# An antibody Fv against a bacterial YlxP-like protein

The starting design was an antibody Fv that lay across a helix and a neighbouring strand of the target, a bacterial YlxP-like protein.

Target: MIVGIANIKLKFFTPHSLKEKRQIVKSLISKIMQHNVSVAEVGENDKWQLCELGIAAVGSDKKIVDSTFNSILKQIEQDGRAEIIDINIEIL

Starting design: VH: QVQLVQSGAEVKKPGASVKVSCKASGYLFGWFLIHWVRQAPGQGLEWMGWIDARNGDTNYTQMFQGRVTMTRDTSISTAYMEVSRLRSDDTAVYYCARGQRVRPRSNRMDVWGKGTTVTVSS VL: QSALTQPPSASGSPGQSVTISCTGTSSNIGYGDSVSWYQQHPGKAPKLMIYEVSKRPSGVPDRFSGSKSGNTASLTVSGLQAEDEADYYCSSLDRSDRAVFGGGTKLTVL

Co-folded model of the target and the binder:
Amino acid sequence: MIVGIANIKLKFFTPHSLKEKRQIVKSLISKIMQHNVSVAEVGENDKWQLCELGIAAVGSDKKIVDSTFNSILKQIEQDGRAEIIDINIEIL
Amino acid sequence: QVQLVQSGAEVKKPGASVKVSCKASGYLFGWFLIHWVRQAPGQGLEWMGWIDARNGDTNYTQMFQGRVTMTRDTSISTAYMEVSRLRSDDTAVYYCARGQRVRPRSNRMDVWGKGTTVTVSS
Amino acid sequence: QSALTQPPSASGSPGQSVTISCTGTSSNIGYGDSVSWYQQHPGKAPKLMIYEVSKRPSGVPDRFSGSKSGNTASLTVSGLQAEDEADYYCSSLDRSDRAVFGGGTKLTVL
Repeated sequence: MIVGIANIKLKFFTPHSLKEKRQIVKSLISKIMQHNVSVAEVGENDKWQLCELGIAAVGSDKKIVDSTFNSILKQIEQDGRAEIIDINIEIL
Repeated sequence: QVQLVQSGAEVKKPGASVKVSCKASGYLFGWFLIHWVRQAPGQGLEWMGWIDARNGDTNYTQMFQGRVTMTRDTSISTAYMEVSRLRSDDTAVYYCARGQRVRPRSNRMDVWGKGTTVTVSS
Repeated sequence: QSALTQPPSASGSPGQSVTISCTGTSSNIGYGDSVSWYQQHPGKAPKLMIYEVSKRPSGVPDRFSGSKSGNTASLTVSGLQAEDEADYYCSSLDRSDRAVFGGGTKLTVL
């Protein structure tokens, strides 16, 4: 059993309030959950331009966990509402 | 474990080339930079450049342009640094270090290899 | 000649605080917030202690702190311990996104 963790920091261009940012974050979390992972906002909750996501994935080997995180990062890029400004990923 | 494992020590003559490898494990190689930093005996750290592991873009310190080539092979998560036309003052420990890719202005070298000793002697 | 100037040495007694300076120009330290600090024990690879002026990576004790004012960055080591004896290097990006290092400071714990 392989466990991976990721901390991803995001910057937003478009929201003009915390409410608008939270709507984007909720949407991203919903999309990320479809990869069969645990995901939550874990930092920058009070800032409308910033978000930190925490993600945990479980797989049978490192390649599966790596593929899962790569797909999530690509999905965030393709979504286009946020810029990825920091990535911290560790395979346990 | 996030790791950078470097190739072994090298002894070269002046005029030769050396190519040092840096194999990454425990993280997504293509989402980060690899920096190369050297340290001559008894001296400080000297930044040589970085390579973007995803697209192969490089940025070299001005002193090394024309003599250094940085490459990578994403299929084996490995970065390479080659110095040509070696001189005795290229004798140093050569380190690779991971940096953040998504902002080219990253100066956070958070994981380091153990270094590769390159000795250039006649 | 390094673009960033550090004192060649610094010292303090156990429990005291020591501050190491790193002076650059408006083209590197004074441009943006890219200052990082590295600790190096003899024979070992450098270890990141501070990044983005004042941020501390996980696992680095909170007695290490960083700041900057104008073109000068500072690393403060409080509650000095024997294991803090090492070489310390500052680093910054320049306007071309190239990193530069300071010349290093040998910290001695008396």

In CDR-H1, VH Leu28 and Trp31 rested between the target's helix (Asp66 to Glu77) and strand (Ile84 to Ile91), while CDR-H3 gathered around the strand's Asp86. Numbering is sequential along each chain; binder residues are marked VH or VL, and unmarked residues are the target's. All structures and outcomes here are model predictions, untested by experiment. Each variant was compared with the template, the best design up to that point.

## CDR-H1 and its surroundings

The first variant changed VH leucine 28 to tryptophan and VH phenylalanine 32 to tyrosine. The leucine had packed against Asp66, Phe69, Asn70 and Ile89, and the phenylalanine against Ile87. The pair was expected to weaken binding greatly, and no reliable pose emerged. Crowding by the larger side chains was plausible, though neither was tested alone.

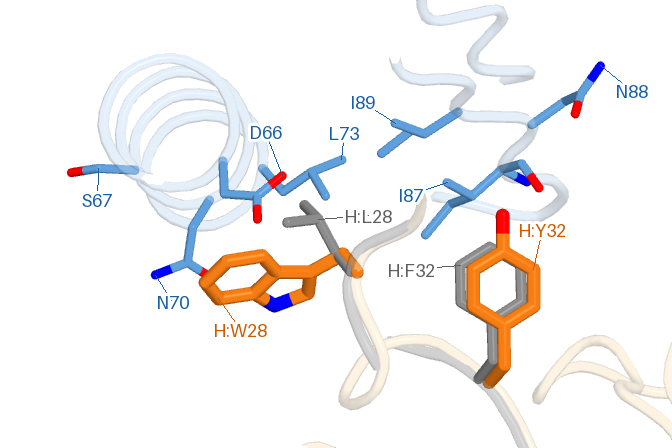
VH leucine 28 to tryptophan and phenylalanine 32 to tyrosine near Asp66, Asn70 and Ile87, with old side chains gray, new ones orange and target residues blue. The close-ups each come from a single predicted structure, whose polar contacts are dashed; the description keeps to bonds found in a majority of the models.

VH phenylalanine 32 to tyrosine was then paired with VH aspartate 52 to asparagine, in CDR-H2. The ring had touched Ile87, while the aspartate had no lasting contact. Our model estimated that this diminished binding. The placement was uncertain, leaving no contacts to explain why.

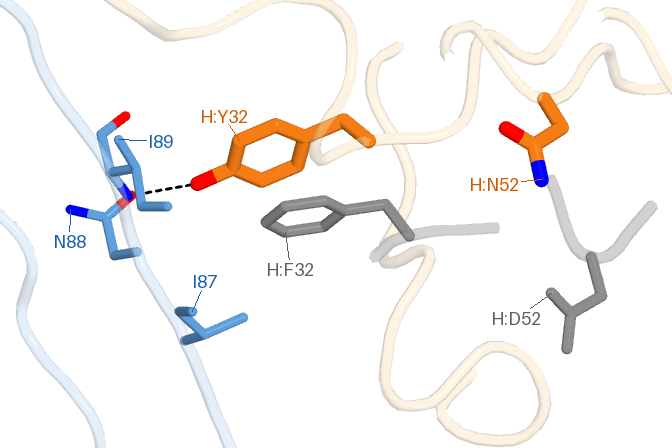
VH phenylalanine 32 to tyrosine and aspartate 52 to asparagine, with Ile87, Asn88 and Ile89.

Next came VH tyrosine 27 to arginine with VH phenylalanine 32 to asparagine. Of the two rings, only the phenylalanine had steadily touched the target, at Ile87. The predicted outcome was a large gain of affinity, and this became the template. The pose shifted: VH Arg27 hydrogen-bonded to Ser67 and, through its backbone, to Asp66, while VH Asn32 made no steady contact. VH Trp31 reached Ile84, VH Val102 and Arg103 reached Asp86, and VH Leu28 left Phe69. Arginine may have suited this polar, acidic stretch of helix, but the two mutations shared the credit.

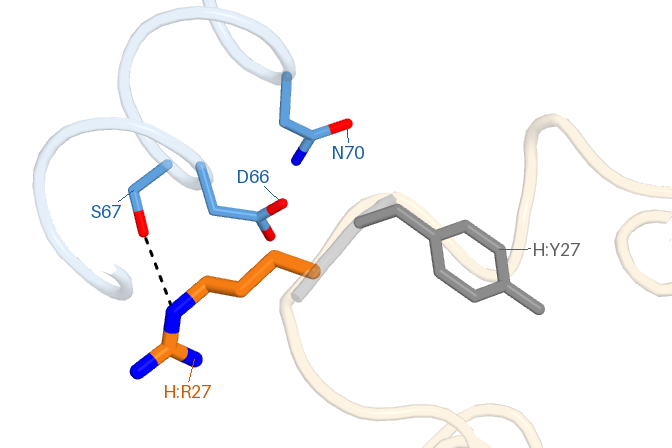
VH tyrosine 27 to arginine beside Asp66, Ser67 and Asn70, with the old binder laid onto the new pose.

VH leucine 28 to threonine shortened a side chain that now lay against Asp66, Asn70 and Ile89. In the model it seemed to hurt binding badly, and the Fv found no dependable position. This template may have relied on leucine's nonpolar bulk.

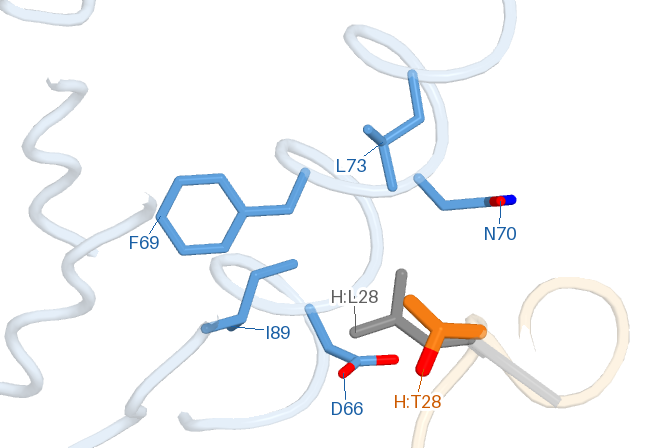
VH leucine 28 to threonine among Asp66, Phe69, Asn70 and Ile89.

## The strand from Ile84 to Glu90

VH arginine 108 to lysine altered a residue that formed a salt bridge with Asp86 and a hydrogen bond with Asn88. It was expected to weaken binding sharply, and no trustworthy complex was obtained. Lysine kept the charge, so arginine's reach and its flat, multi-donor guanidinium group probably mattered.

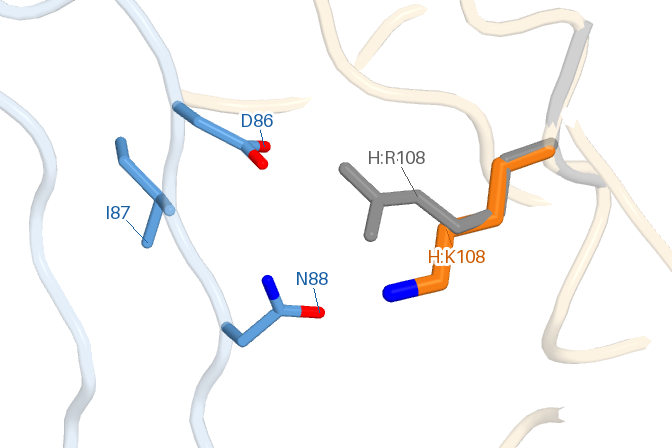
VH arginine 108 to lysine near Asp86 and Asn88.

Another variant combined VH leucine 28 to glutamate with VL serine 58 to threonine. The leucine had contacted Asp66, Asn70 and Ile89; the serine had hydrogen-bonded to Glu90. Our model estimated that binding fell steeply, and it could not settle on a pose. A carboxylate between Asp66 and nonpolar Ile89 was a likely liability, although the VL mutation could also have contributed.

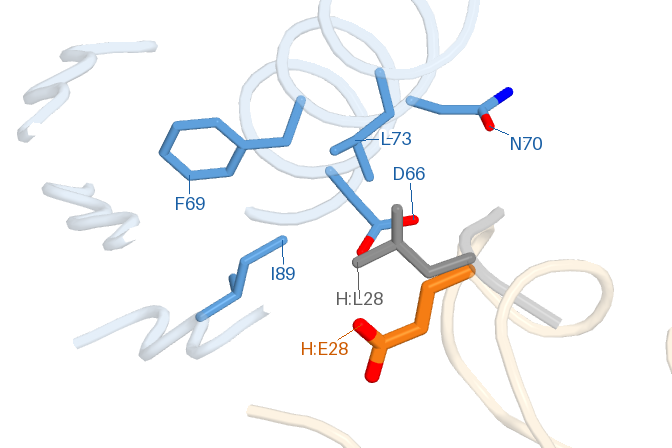
VH leucine 28 to glutamate near Asp66, Asn70 and Ile89.

VH valine 102 to leucine and VH arginine 103 to isoleucine were made together. Both old residues had leaned on Asp86, and the valine also on Ile87. The prediction was a large loss of affinity, without a credible pose. Removing positive charge near Asp86 or reshaping the loop's packing could have been responsible.

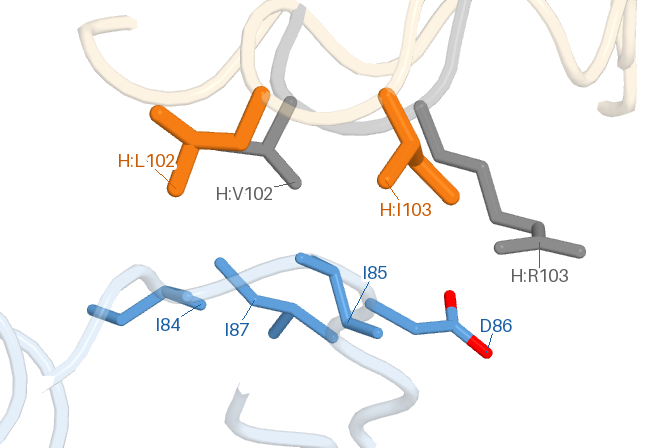
VH valine 102 to leucine and arginine 103 to isoleucine along Ile84 to Ile87.

VH glutamine 100 to asparagine came with VL serine 58 to arginine. The glutamine had packed on Ile87 and hydrogen-bonded to its backbone, and the serine had bonded to Glu90. The pair seemed to help modelled binding and was carried forward. VH Asn100 kept the backbone bond and added one to Asp86. VL Arg58 formed a salt bridge with Glu90 and touched Ile5, while VH Leu28 regained Phe69. Each new side chain thus offered a partner to a target carboxylate, a plausible source of the gain.

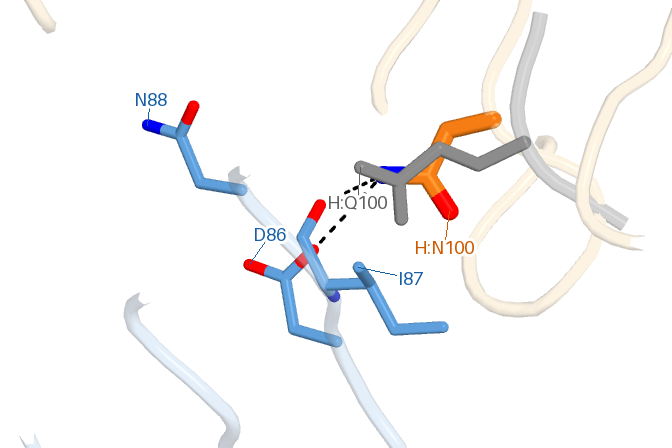
VH glutamine 100 to asparagine beside Asp86, Ile87 and Asn88.

The next mutations were VH arginine 98 to leucine and VH arginine 108 to glycine. The former arginine had only grazed Ile89; the latter had paired with Asp86. Binding was expected to be much weaker, and the pose was unresolved. Losing the salt bridge was a likely cause, though not an isolated one.

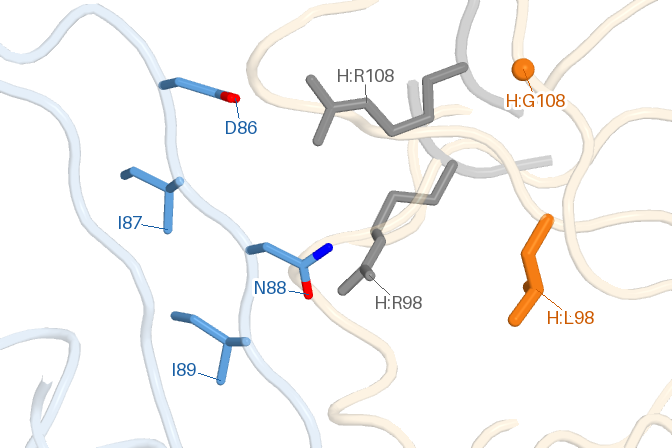
VH arginine 98 to leucine and arginine 108 to glycine, with Asp86 to Ile89.

VL arginine 58 to serine reverted the residue that touched Ile5 and paired with Glu90. Our model estimated that this diminished binding. Serine kept only a hydrogen bond to Glu90, suggesting that arginine's charge and length earned at least part of the earlier gain.

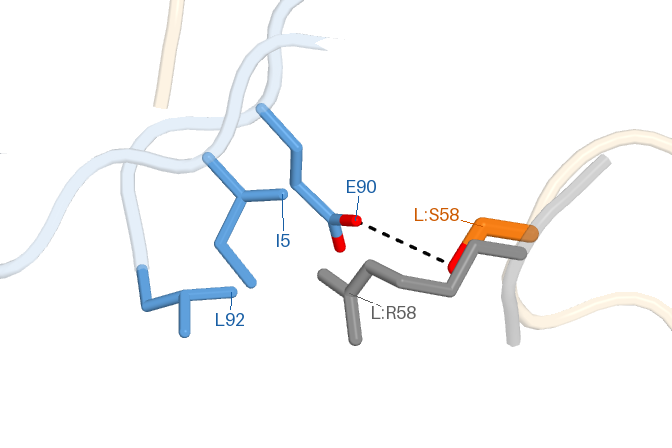
VL arginine 58 to serine near Ile5, Glu90 and Leu92.

## The helix around Asp66 and the strand around Asp86

VH arginine 27 to tyrosine reverted a residue that packed on Asn70 and bonded to Asp66 through its backbone. A large loss of affinity was predicted. The pose moved, leaving the tyrosine brushing Ile89, Glu90 and Ile91. VH Gly26 gained a backbone bond with Ile91, but VH Leu28 lost Asn70 and its backbone bond to Asp66, and VH Trp31 lost Lys74. Arginine apparently helped hold CDR-H1 against the helix.

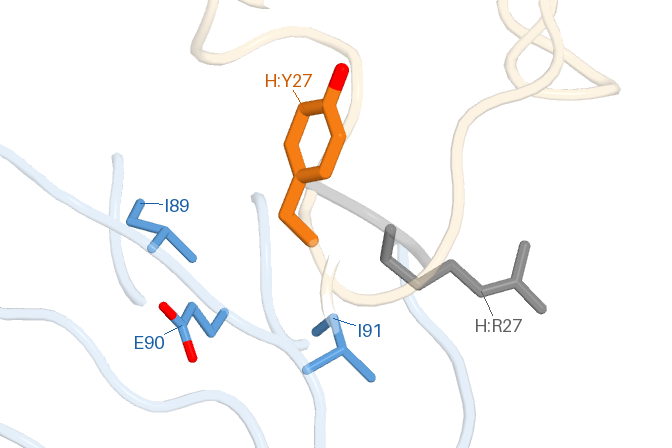
VH arginine 27 to tyrosine with Ile89, Glu90 and Ile91, the old binder laid onto the new pose.

VH arginine 98 to tyrosine was combined with VH valine 102 to arginine. The arginine had lightly touched Ile89, and the valine had covered Ile85, Asp86 and Ile87. In the model, this seemed to hurt binding severely. VH Tyr98 made no lasting contact. VH Arg102 touched Ile85 and formed a salt bridge with Glu77, but VH Asn100 lost its bond to the Ile87 backbone and VH Trp31 lost Ile84. The new ion pair evidently could not offset a looser hold on the strand.

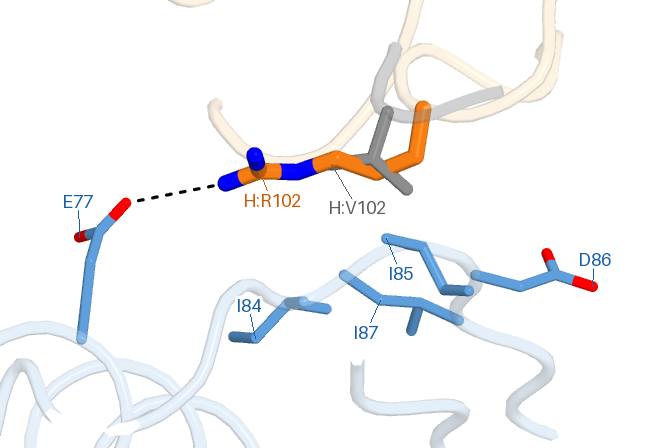
VH valine 102 to arginine with Glu77 and Ile84 to Ile87.

VH glycine 26 to aspartate accompanied VH arginine 98 to leucine. The old residues had made only glancing contacts, with Asp66 and Ile89 respectively. The variant was expected to bind far more weakly. VH Asp26 pressed against the like-charged Asp66, and VH Leu98 had no stable partner. The backbone bonds from VH Arg27 and Leu28 to Asp66 disappeared, as did the salt bridge from VH Arg108 to Asp86. Repulsion probably contributed, though the mutations' effects were not separated.

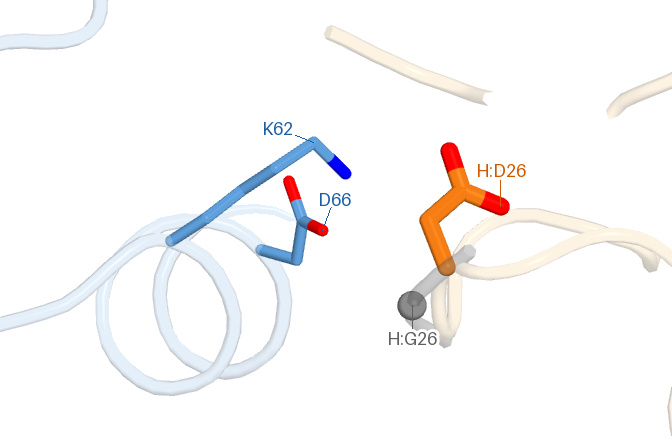
VH glycine 26 to aspartate near Lys62 and Asp66.

VH leucine 28 to threonine was tried again, on a template whose leucine packed against Asp66, Phe69, Asn70 and Ile89 and bonded to Asp66 through its backbone. Our model estimated that it boosted binding, and it was kept. Threonine preserved all these contacts and added a side-chain hydrogen bond to Asp66. The same mutation had fared badly before VH Asn100 and VL Arg58 arrived; perhaps they steadied the pose enough for a smaller, polar residue to pay off.

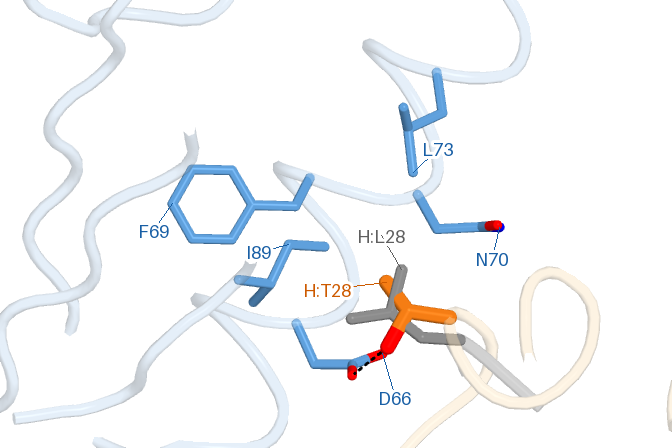
VH leucine 28 to threonine with Asp66, Phe69, Asn70 and Ile89.

VH arginine 108 to lysine was also revisited, with the arginine still paired to Asp86. The predicted outcome was a loss of affinity. Lysine hydrogen-bonded to Asn88 and VL Arg58 picked up packing on Ile5, but the Asp86 salt bridge was gone. Charge alone again appeared insufficient.

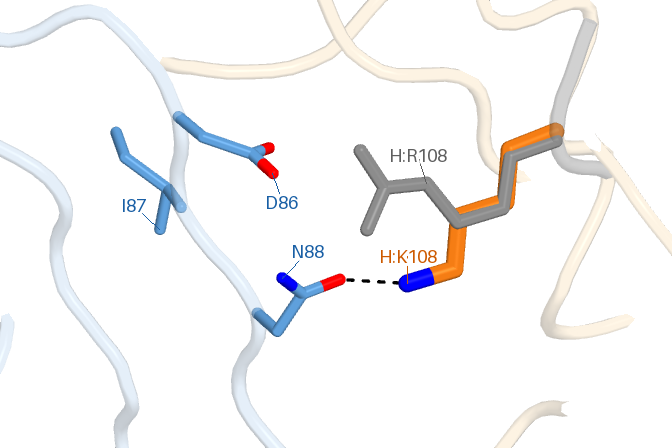
VH arginine 108 to lysine beside Asp86, Ile87 and Asn88.

VH glycine 26 to glutamate added a side chain where there had been only faint contact with Asp66. It seemed to hurt computed binding greatly. The glutamate itself scarcely met Asp66. VH Arg27 gained contacts with Asp66 and Ser67, but VH Thr28 lost its hydrogen bonds to Asp66 and VH Val2 lost Ile91. As with aspartate, either the negative charge or the loss of glycine's flexibility may have disturbed the loop.

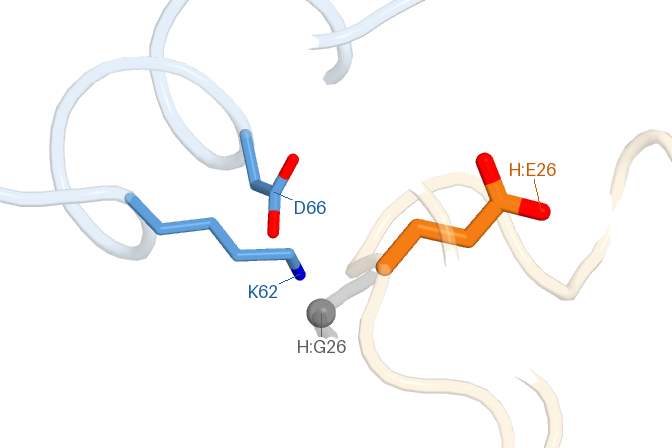
VH glycine 26 to glutamate near Lys62 and Asp66.

## What the target wants from a binder

The best design carried VH Arg27, Thr28, Asn32 and Asn100, plus VL Arg58. It had a confidently modelled interface and was predicted to bind far better than the start.

Final design: VH: QVQLVQSGAEVKKPGASVKVSCKASGRTFGWNLIHWVRQAPGQGLEWMGWIDARNGDTNYTQMFQGRVTMTRDTSISTAYMEVSRLRSDDTAVYYCARGNRVRPRSNRMDVWGKGTTVTVSS VL: QSALTQPPSASGSPGQSVTISCTGTSSNIGYGDSVSWYQQHPGKAPKLMIYEVSKRPRGVPDRFSGSKSGNTASLTVSGLQAEDEADYYCSSLDRSDRAVFGGGTKLTVL

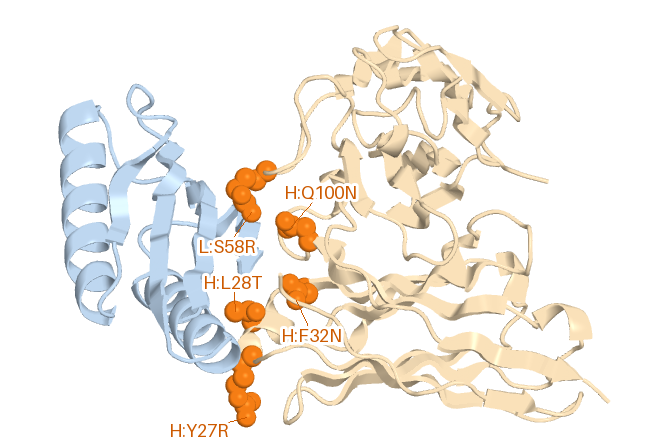
The final complex, with the target pale blue, the binder pale orange and side chains that differ from the start as orange spheres.

The predictions favored partners for three target carboxylates. Asp66 was best served by CDR-H1 hydrogen bonds, with arginine at VH 27 and threonine at VH 28, the latter only once VH Asn100 and VL Arg58 were present. Asp86 favored arginine at VH 108 and also accepted a bond from VH Asn100, which engaged the Ile87 backbone too. Glu90 favored arginine over serine at VL 58.

Between these anchors, VH Trp31, never varied, covered Leu73, Ile84 and Ile87, and compact VH Val102 lay along the strand. The predictions argued against acidic residues at VH 26 and lysine at VH 108. Variants with tryptophan or glutamate at VH 28, tyrosine at VH 32, or replacements at VH 98, 102 or 103 also fared poorly, although those mutations were only tried in pairs.